# Minibinder replacements against CadI

The target is the bacterial cadmium-induced protein CadI.

Target sequence: MSRAQLALNVDDLDTAIAFYSKLFDTAPAKVKPGYANFAIADPPLKLVLIENPGNGGTLNHLGIEVDSSDQVHAEIARLTDEGMFTEEEIGTTCCFATQDKVWVTGPAGEKWEVYTVLADSETFGAGSPALDSSGSGGACCTS

Starting binder: SSSSSEEEALRLARQAMEVFRDMWEEADDEEDEFVAIDGYAAALSKIMSGASEEEVEEYLEEFRERFAERRKKKKKKS

This is the structural model for those sequences.
């Protein structure tokens, strides 16, 4: 069973947290400087809020969370068989989680990922070479 | 205008959420799921930018039509 991920840019994080807490009748599951997420069970949704003043209401990226690495590998195979270009990240530790994922760019330029969380990590992601903030479609904090 | 405007925004956002839920449950594959998520994101963006009820409802109707047409086209290929 897959779970949708929606990552939105917001102008003011505190205002957005208050709004979405009321909308979903739940508190955020994680809050960090400039970042928050909600884990909503019904509808099944991971809502990610990224503070980006001046760009509020725009899409940062999309995702589908799946249950296992087998499902991620199946998607890589399917997308490759359909001739789509994919970018794989296998066993990557990022934002306190180890993940398998594939990134795909949609026809309108939208970025989306199919991913699974393999483990929570006590560390952010030692060894990631460049943590450059220039790539909005490269957000790694999905869990 | 602030409290009443927030209540209207929440009401419209809940309306958009029900549309998203319907589309998510009707989705046949991950492409359908992404289309549903993208449409919900656009609706929330309009609501947060202060779009009128008429503007939001018109958007949601157009989005439902595009989603249904996309699914019909895919079913004919199977």

Every structure, gain and loss described here is a computed estimate, not a measurement.

## Mutant 1

Changing the binder's A to M at position 9 and W to F at position 24 is a predicted loss for binding. In the first helix, A9 rests on target F19, while W24 spans target R3, A4, P44 and I64. The mutant has no reliable pose; methionine may crowd its site, or phenylalanine cover too little. The starting binder remains the template, the best design so far.

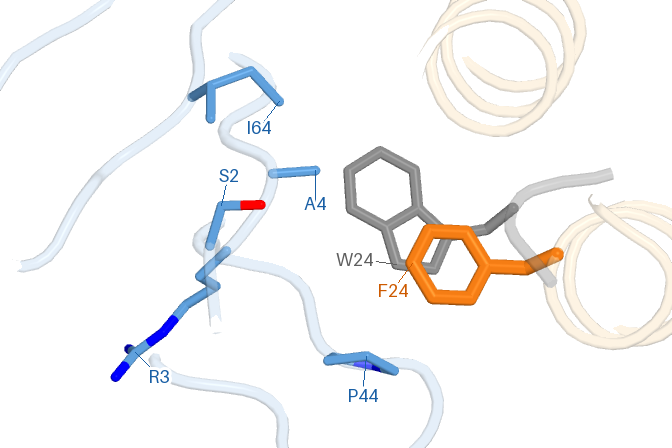
W to F at position 24 near target R3, A4, P44 and I64, with the old side chain gray, the new orange and the target blue. The close-ups each come from a single predicted structure, whose polar contacts are dashed; the text counts only contacts that most of the models share.

## Mutant 2

For E to P at position 33 with A to E at position 41, the computed effect is unfavorable. In the second helix, E33 hydrogen-bonds to target S2 and A41 lies against target L6. The mutant cannot be placed confidently. Proline may disturb the helix, and glutamate brings charge to a nonpolar contact.

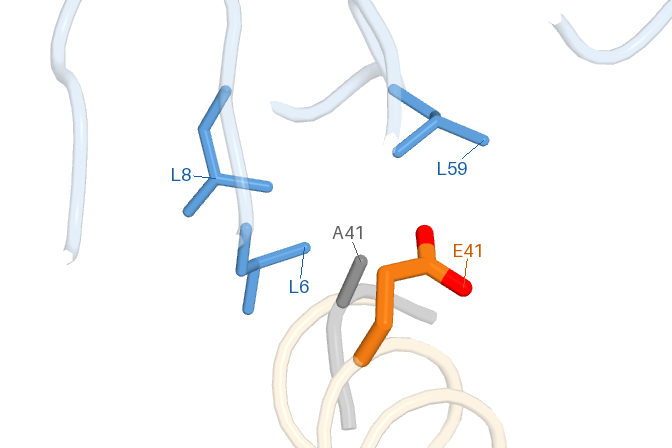
A to E at position 41, beside target L6, L8 and L59.

## Mutant 3

The sequence containing R to M at position 21 and A to Y at position 41 is predicted to bind more loosely. Methionine cannot keep R21's salt bridge to target D42, and tyrosine may be too bulky against target L6. An uncertain pose leaves both explanations open.

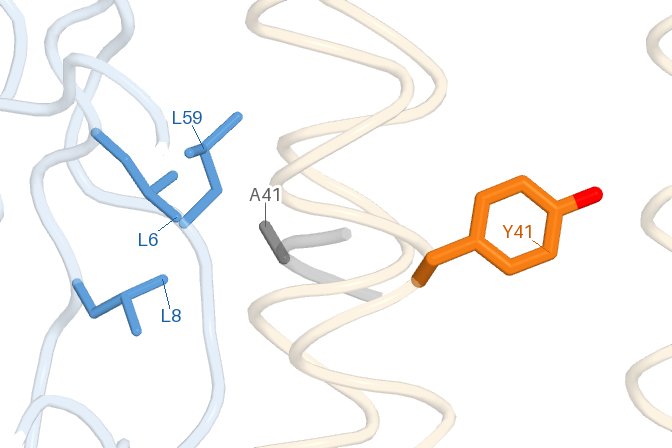
A to Y at position 41, overlaid on the earlier pose near target L6, L8 and L59.

## Mutant 4

Against the template, the mutant with A to Y at position 9 and F to H at position 34 is expected to bind more weakly. No dependable pose emerges. Tyrosine may crowd target F19, while the more polar histidine may poorly replace F34 against target I64 and W112.

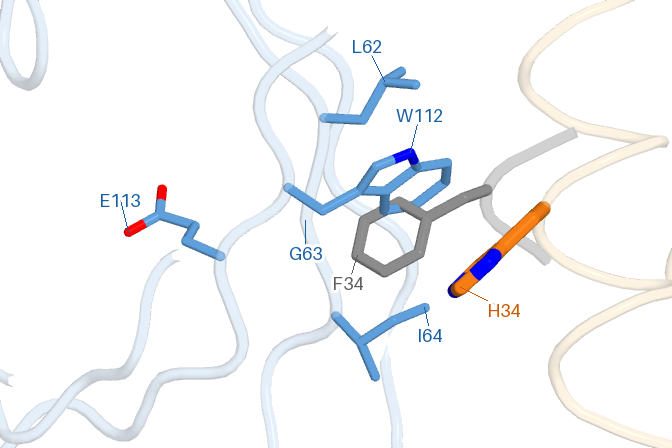
F to H at position 34, near target L62, I64 and W112.

## Mutant 5

Replacing F with M at position 20 and E with F at position 33 is a modelled loss. The binder gives up a ring that meets target P43 and a carboxylate that hydrogen-bonds to target S2. Either could matter, and the new contacts are unresolved.

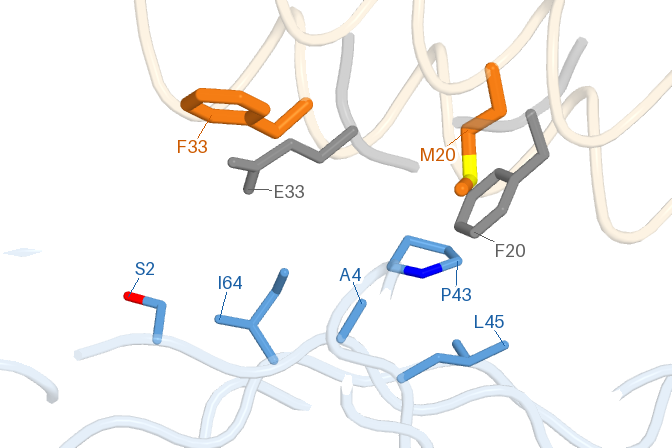
F to M at position 20 and E to F at position 33, with target S2, P43 and I64.

## Mutant 6

The predicted effect of E to D at position 6 with F to E at position 20 is unfavorable, and the pose is uncertain. Aspartate keeps E6's charge but has less reach toward its partner, target K22. Glutamate puts a charge where F20 made nonpolar contact with target P43.

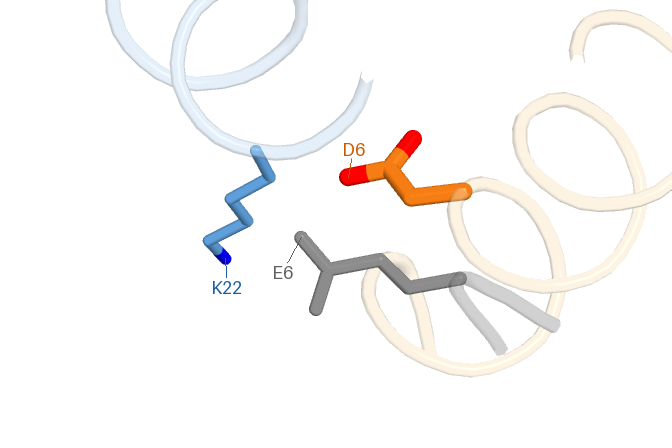
E to D at position 6, beside target K22.

## Mutant 7

With S to P at position 2 and I to T at position 37, the binder is predicted to hold more tightly. Position 2, in a loop, makes no lasting contact either way. I37 touches target A4, L62 and I64; the smaller T37 keeps only A4. Meanwhile, binder R21 gains a hydrogen bond to the backbone of target D42 and contact with P43. The helices may settle better, though the local contacts do not explain the gain. Both replacements enter the template.

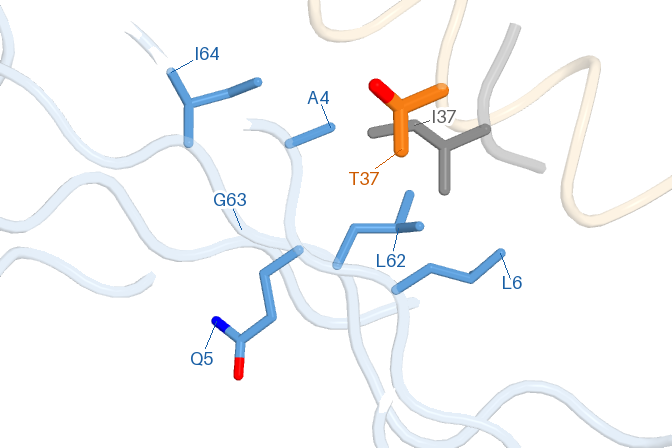
I to T at position 37, near target A4, L62 and I64.

## Mutant 8

Relative to the new template, E to F at position 6 with R to H at position 21 gives much weaker predicted binding and no trustworthy pose. The likely cost is the salt bridges to target K22 and D42: phenylalanine is uncharged, and histidine is shorter than arginine and mostly neutral.

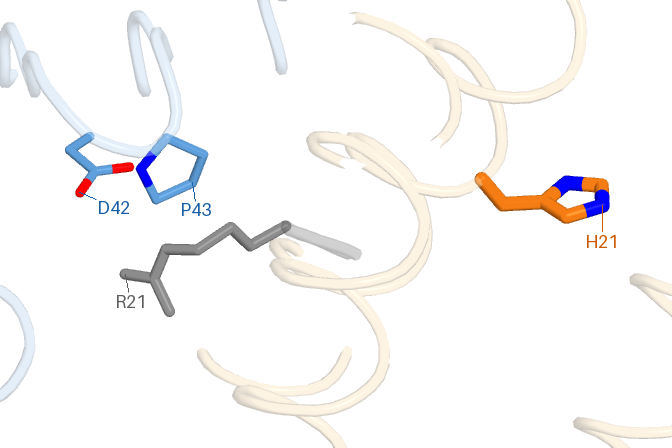
R to H at position 21, overlaid on the earlier pose beside target D42 and P43.

## Mutant 9

Changing Y to F at position 40 and S to L at position 45 is a predicted gain. Position 40 sheds its hydroxyl and stays on target L6. L45 trades serine's hydrogen bond to the backbone of target G57 for packing against G57 and T58. Binder F20 also reaches target A4 and L45, while binder R14 leaves target L23 and binder D38 eases away from the like-charged target E110. Better nonpolar coverage plausibly helps, and both replacements are kept.

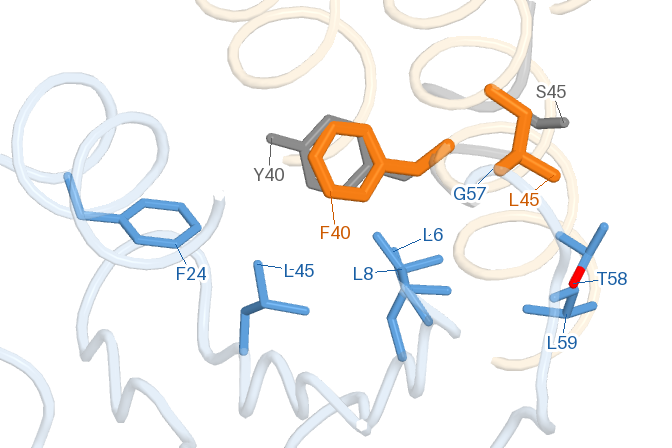
Y to F at position 40 and S to L at position 45, with target L6, G57 and T58.

## Mutant 10

For A to K at position 13 with L to E at position 44, the computed effect is strongly unfavorable. A13 sits against target L23, and L44 grazes target L6. The mutant finds no clear pose, probably because charges suit these nonpolar surroundings poorly.

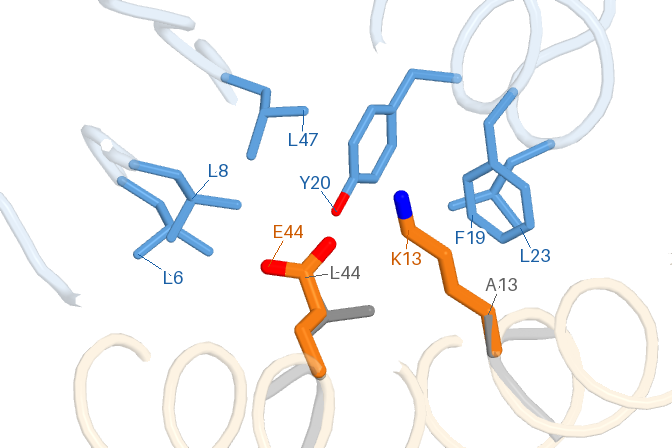
A to K at position 13 and L to E at position 44, overlaid on the earlier pose near target L6, F19 and L23.

## Mutant 11

The sequence carrying A to P at position 9 and L to N at position 45 is expected to bind more loosely. P9 only brushes target F19, although binder A13 now reaches it. N45 leaves target T58 and scarcely meets G57. Thinner packing, or proline straining the helix, could be responsible.

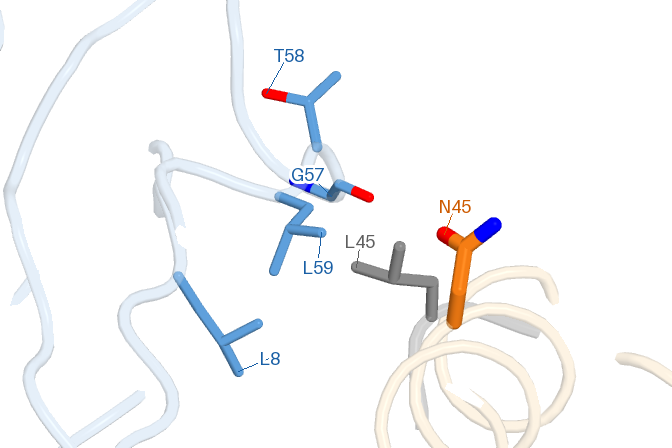
L to N at position 45, beside target G57 and T58.

## Mutant 12

Compared with the template, F to M at position 20 with D to I at position 38 is predicted to bind far more weakly. M20 keeps target P43 but loses target A4 and L45; I38 leaves target L62 and just grazes A4. The pose shifts, pulling binder M17 and R21 off P43. New contacts, such as binder F40 on target F24, apparently do not compensate.

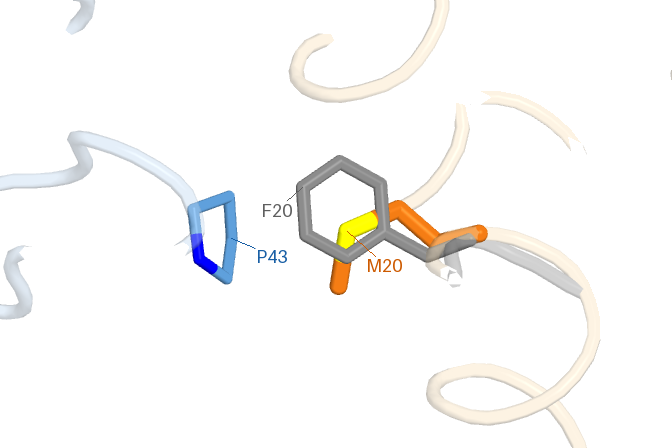
F to M at position 20 beside target P43, with the old binder overlaid on the new pose.

## Mutant 13

Replacing W with N at position 24 and A with W at position 41 is a large modelled loss, with no credible pose. Asparagine is unlikely to cover tryptophan's broad patch, which includes target R3, P44 and I64. Position 41 may again lack room beside target L6.

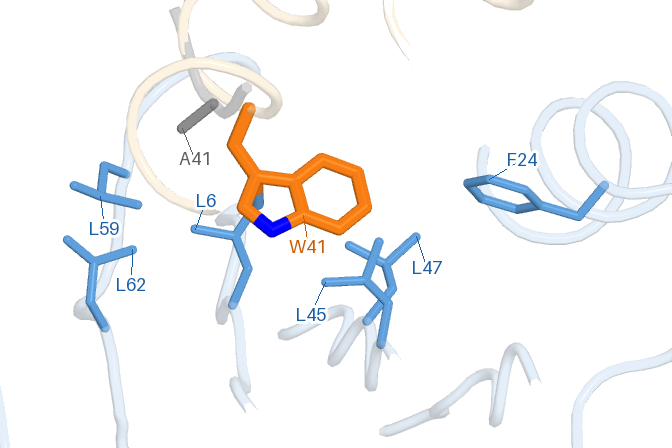
A to W at position 41, near target L6, L47 and L62.

## Mutant 14

The predicted effect of F to Y at position 40 with L to N at position 45 is unfavorable. Y40 still meets target L6, and N45 retains target G57 and T58 while adding a hydrogen bond to the G57 backbone. Binder R14 regains target L23, but binder F20 loses target L45. The added polarity seems not to repay the cost of shedding water.

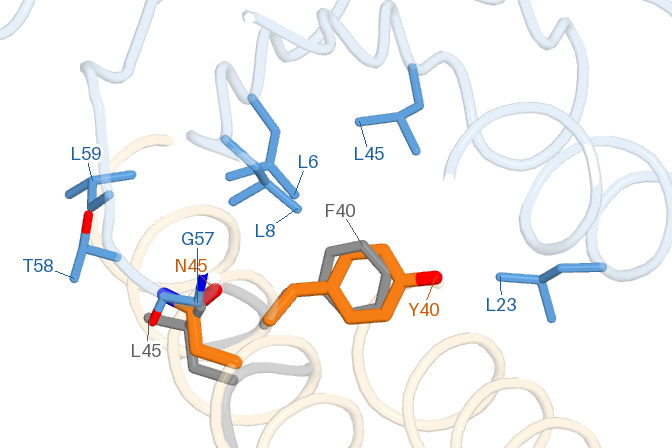
F to Y at position 40 and L to N at position 45, with target L6, G57 and T58.

## Mutant 15

With A to K at position 13 and M to R at position 48, the binder is predicted to hold much more loosely. Long, charged side chains replace nonpolar contacts with target L23 and F19, a likely mismatch, though the pose is too uncertain to confirm it.

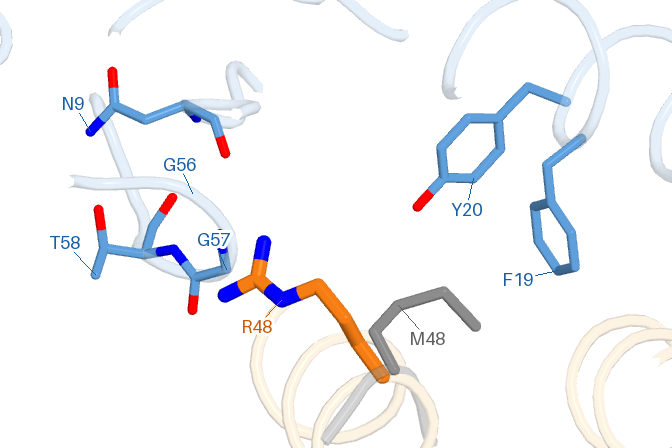
M to R at position 48, overlaid on the earlier pose near target F19, Y20 and G57.

## Mutant 16

Against the template, E to A at position 31 with F to M at position 34 gives tighter predicted binding. E31 had no steady partner, whereas A31 lightly touches target E75 and R78. F34 met only target W112; M34 also reaches I64 and L79, and binder T37 gains W112. Flexible methionine may fit this hollow better, and removing a charge near E75 may help. Both replacements are kept.

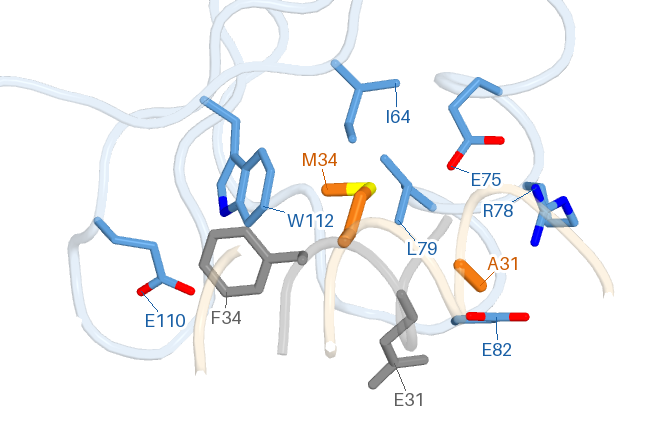
E to A at position 31 and F to M at position 34, with target I64, E75, R78, L79 and W112.

## What CadI asks of a binder

Mutant 16 is the best design overall, with a confidently modelled interface and far better predicted binding than the start. It carries P2, A31, M34, T37, F40 and L45.

Final binder: SPSSSEEEALRLARQAMEVFRDMWEEADDEADEMVATDGFAAALLKIMSGASEEEVEEYLEEFRERFAERRKKKKKKS

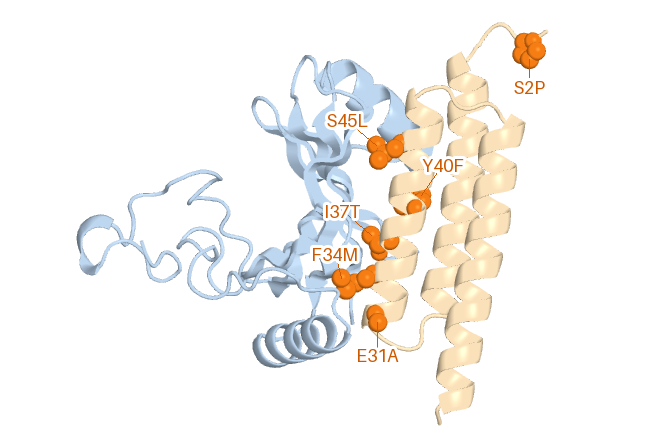
The final complex, with the target pale blue, the binder pale orange and the replaced side chains as orange spheres.

Replacements came in pairs, so individual preferences are inferred. On the first helix, the predictions favor small A9 and A13, with nonpolar L10 and M17, along target F19, L23 and F24. They favor aromatic F20 and W24 around target A4, P43 and P44, and salt bridges from binder E6 and R21 to target K22 and D42.

On the second helix, they favor E33 hydrogen-bonding to target S2, flexible M34 among target I64, L79 and W112, and compact T37 on target A4. Nonpolar F40 and small A41 suit target L6, binder L45 covers target G57 and T58, and binder M48 rests on target F19.

The predictions argue against bulk at binder positions 9 and 41, smaller side chains at 20 and 24, charges on the nonpolar face, and prolines within the contacting helices.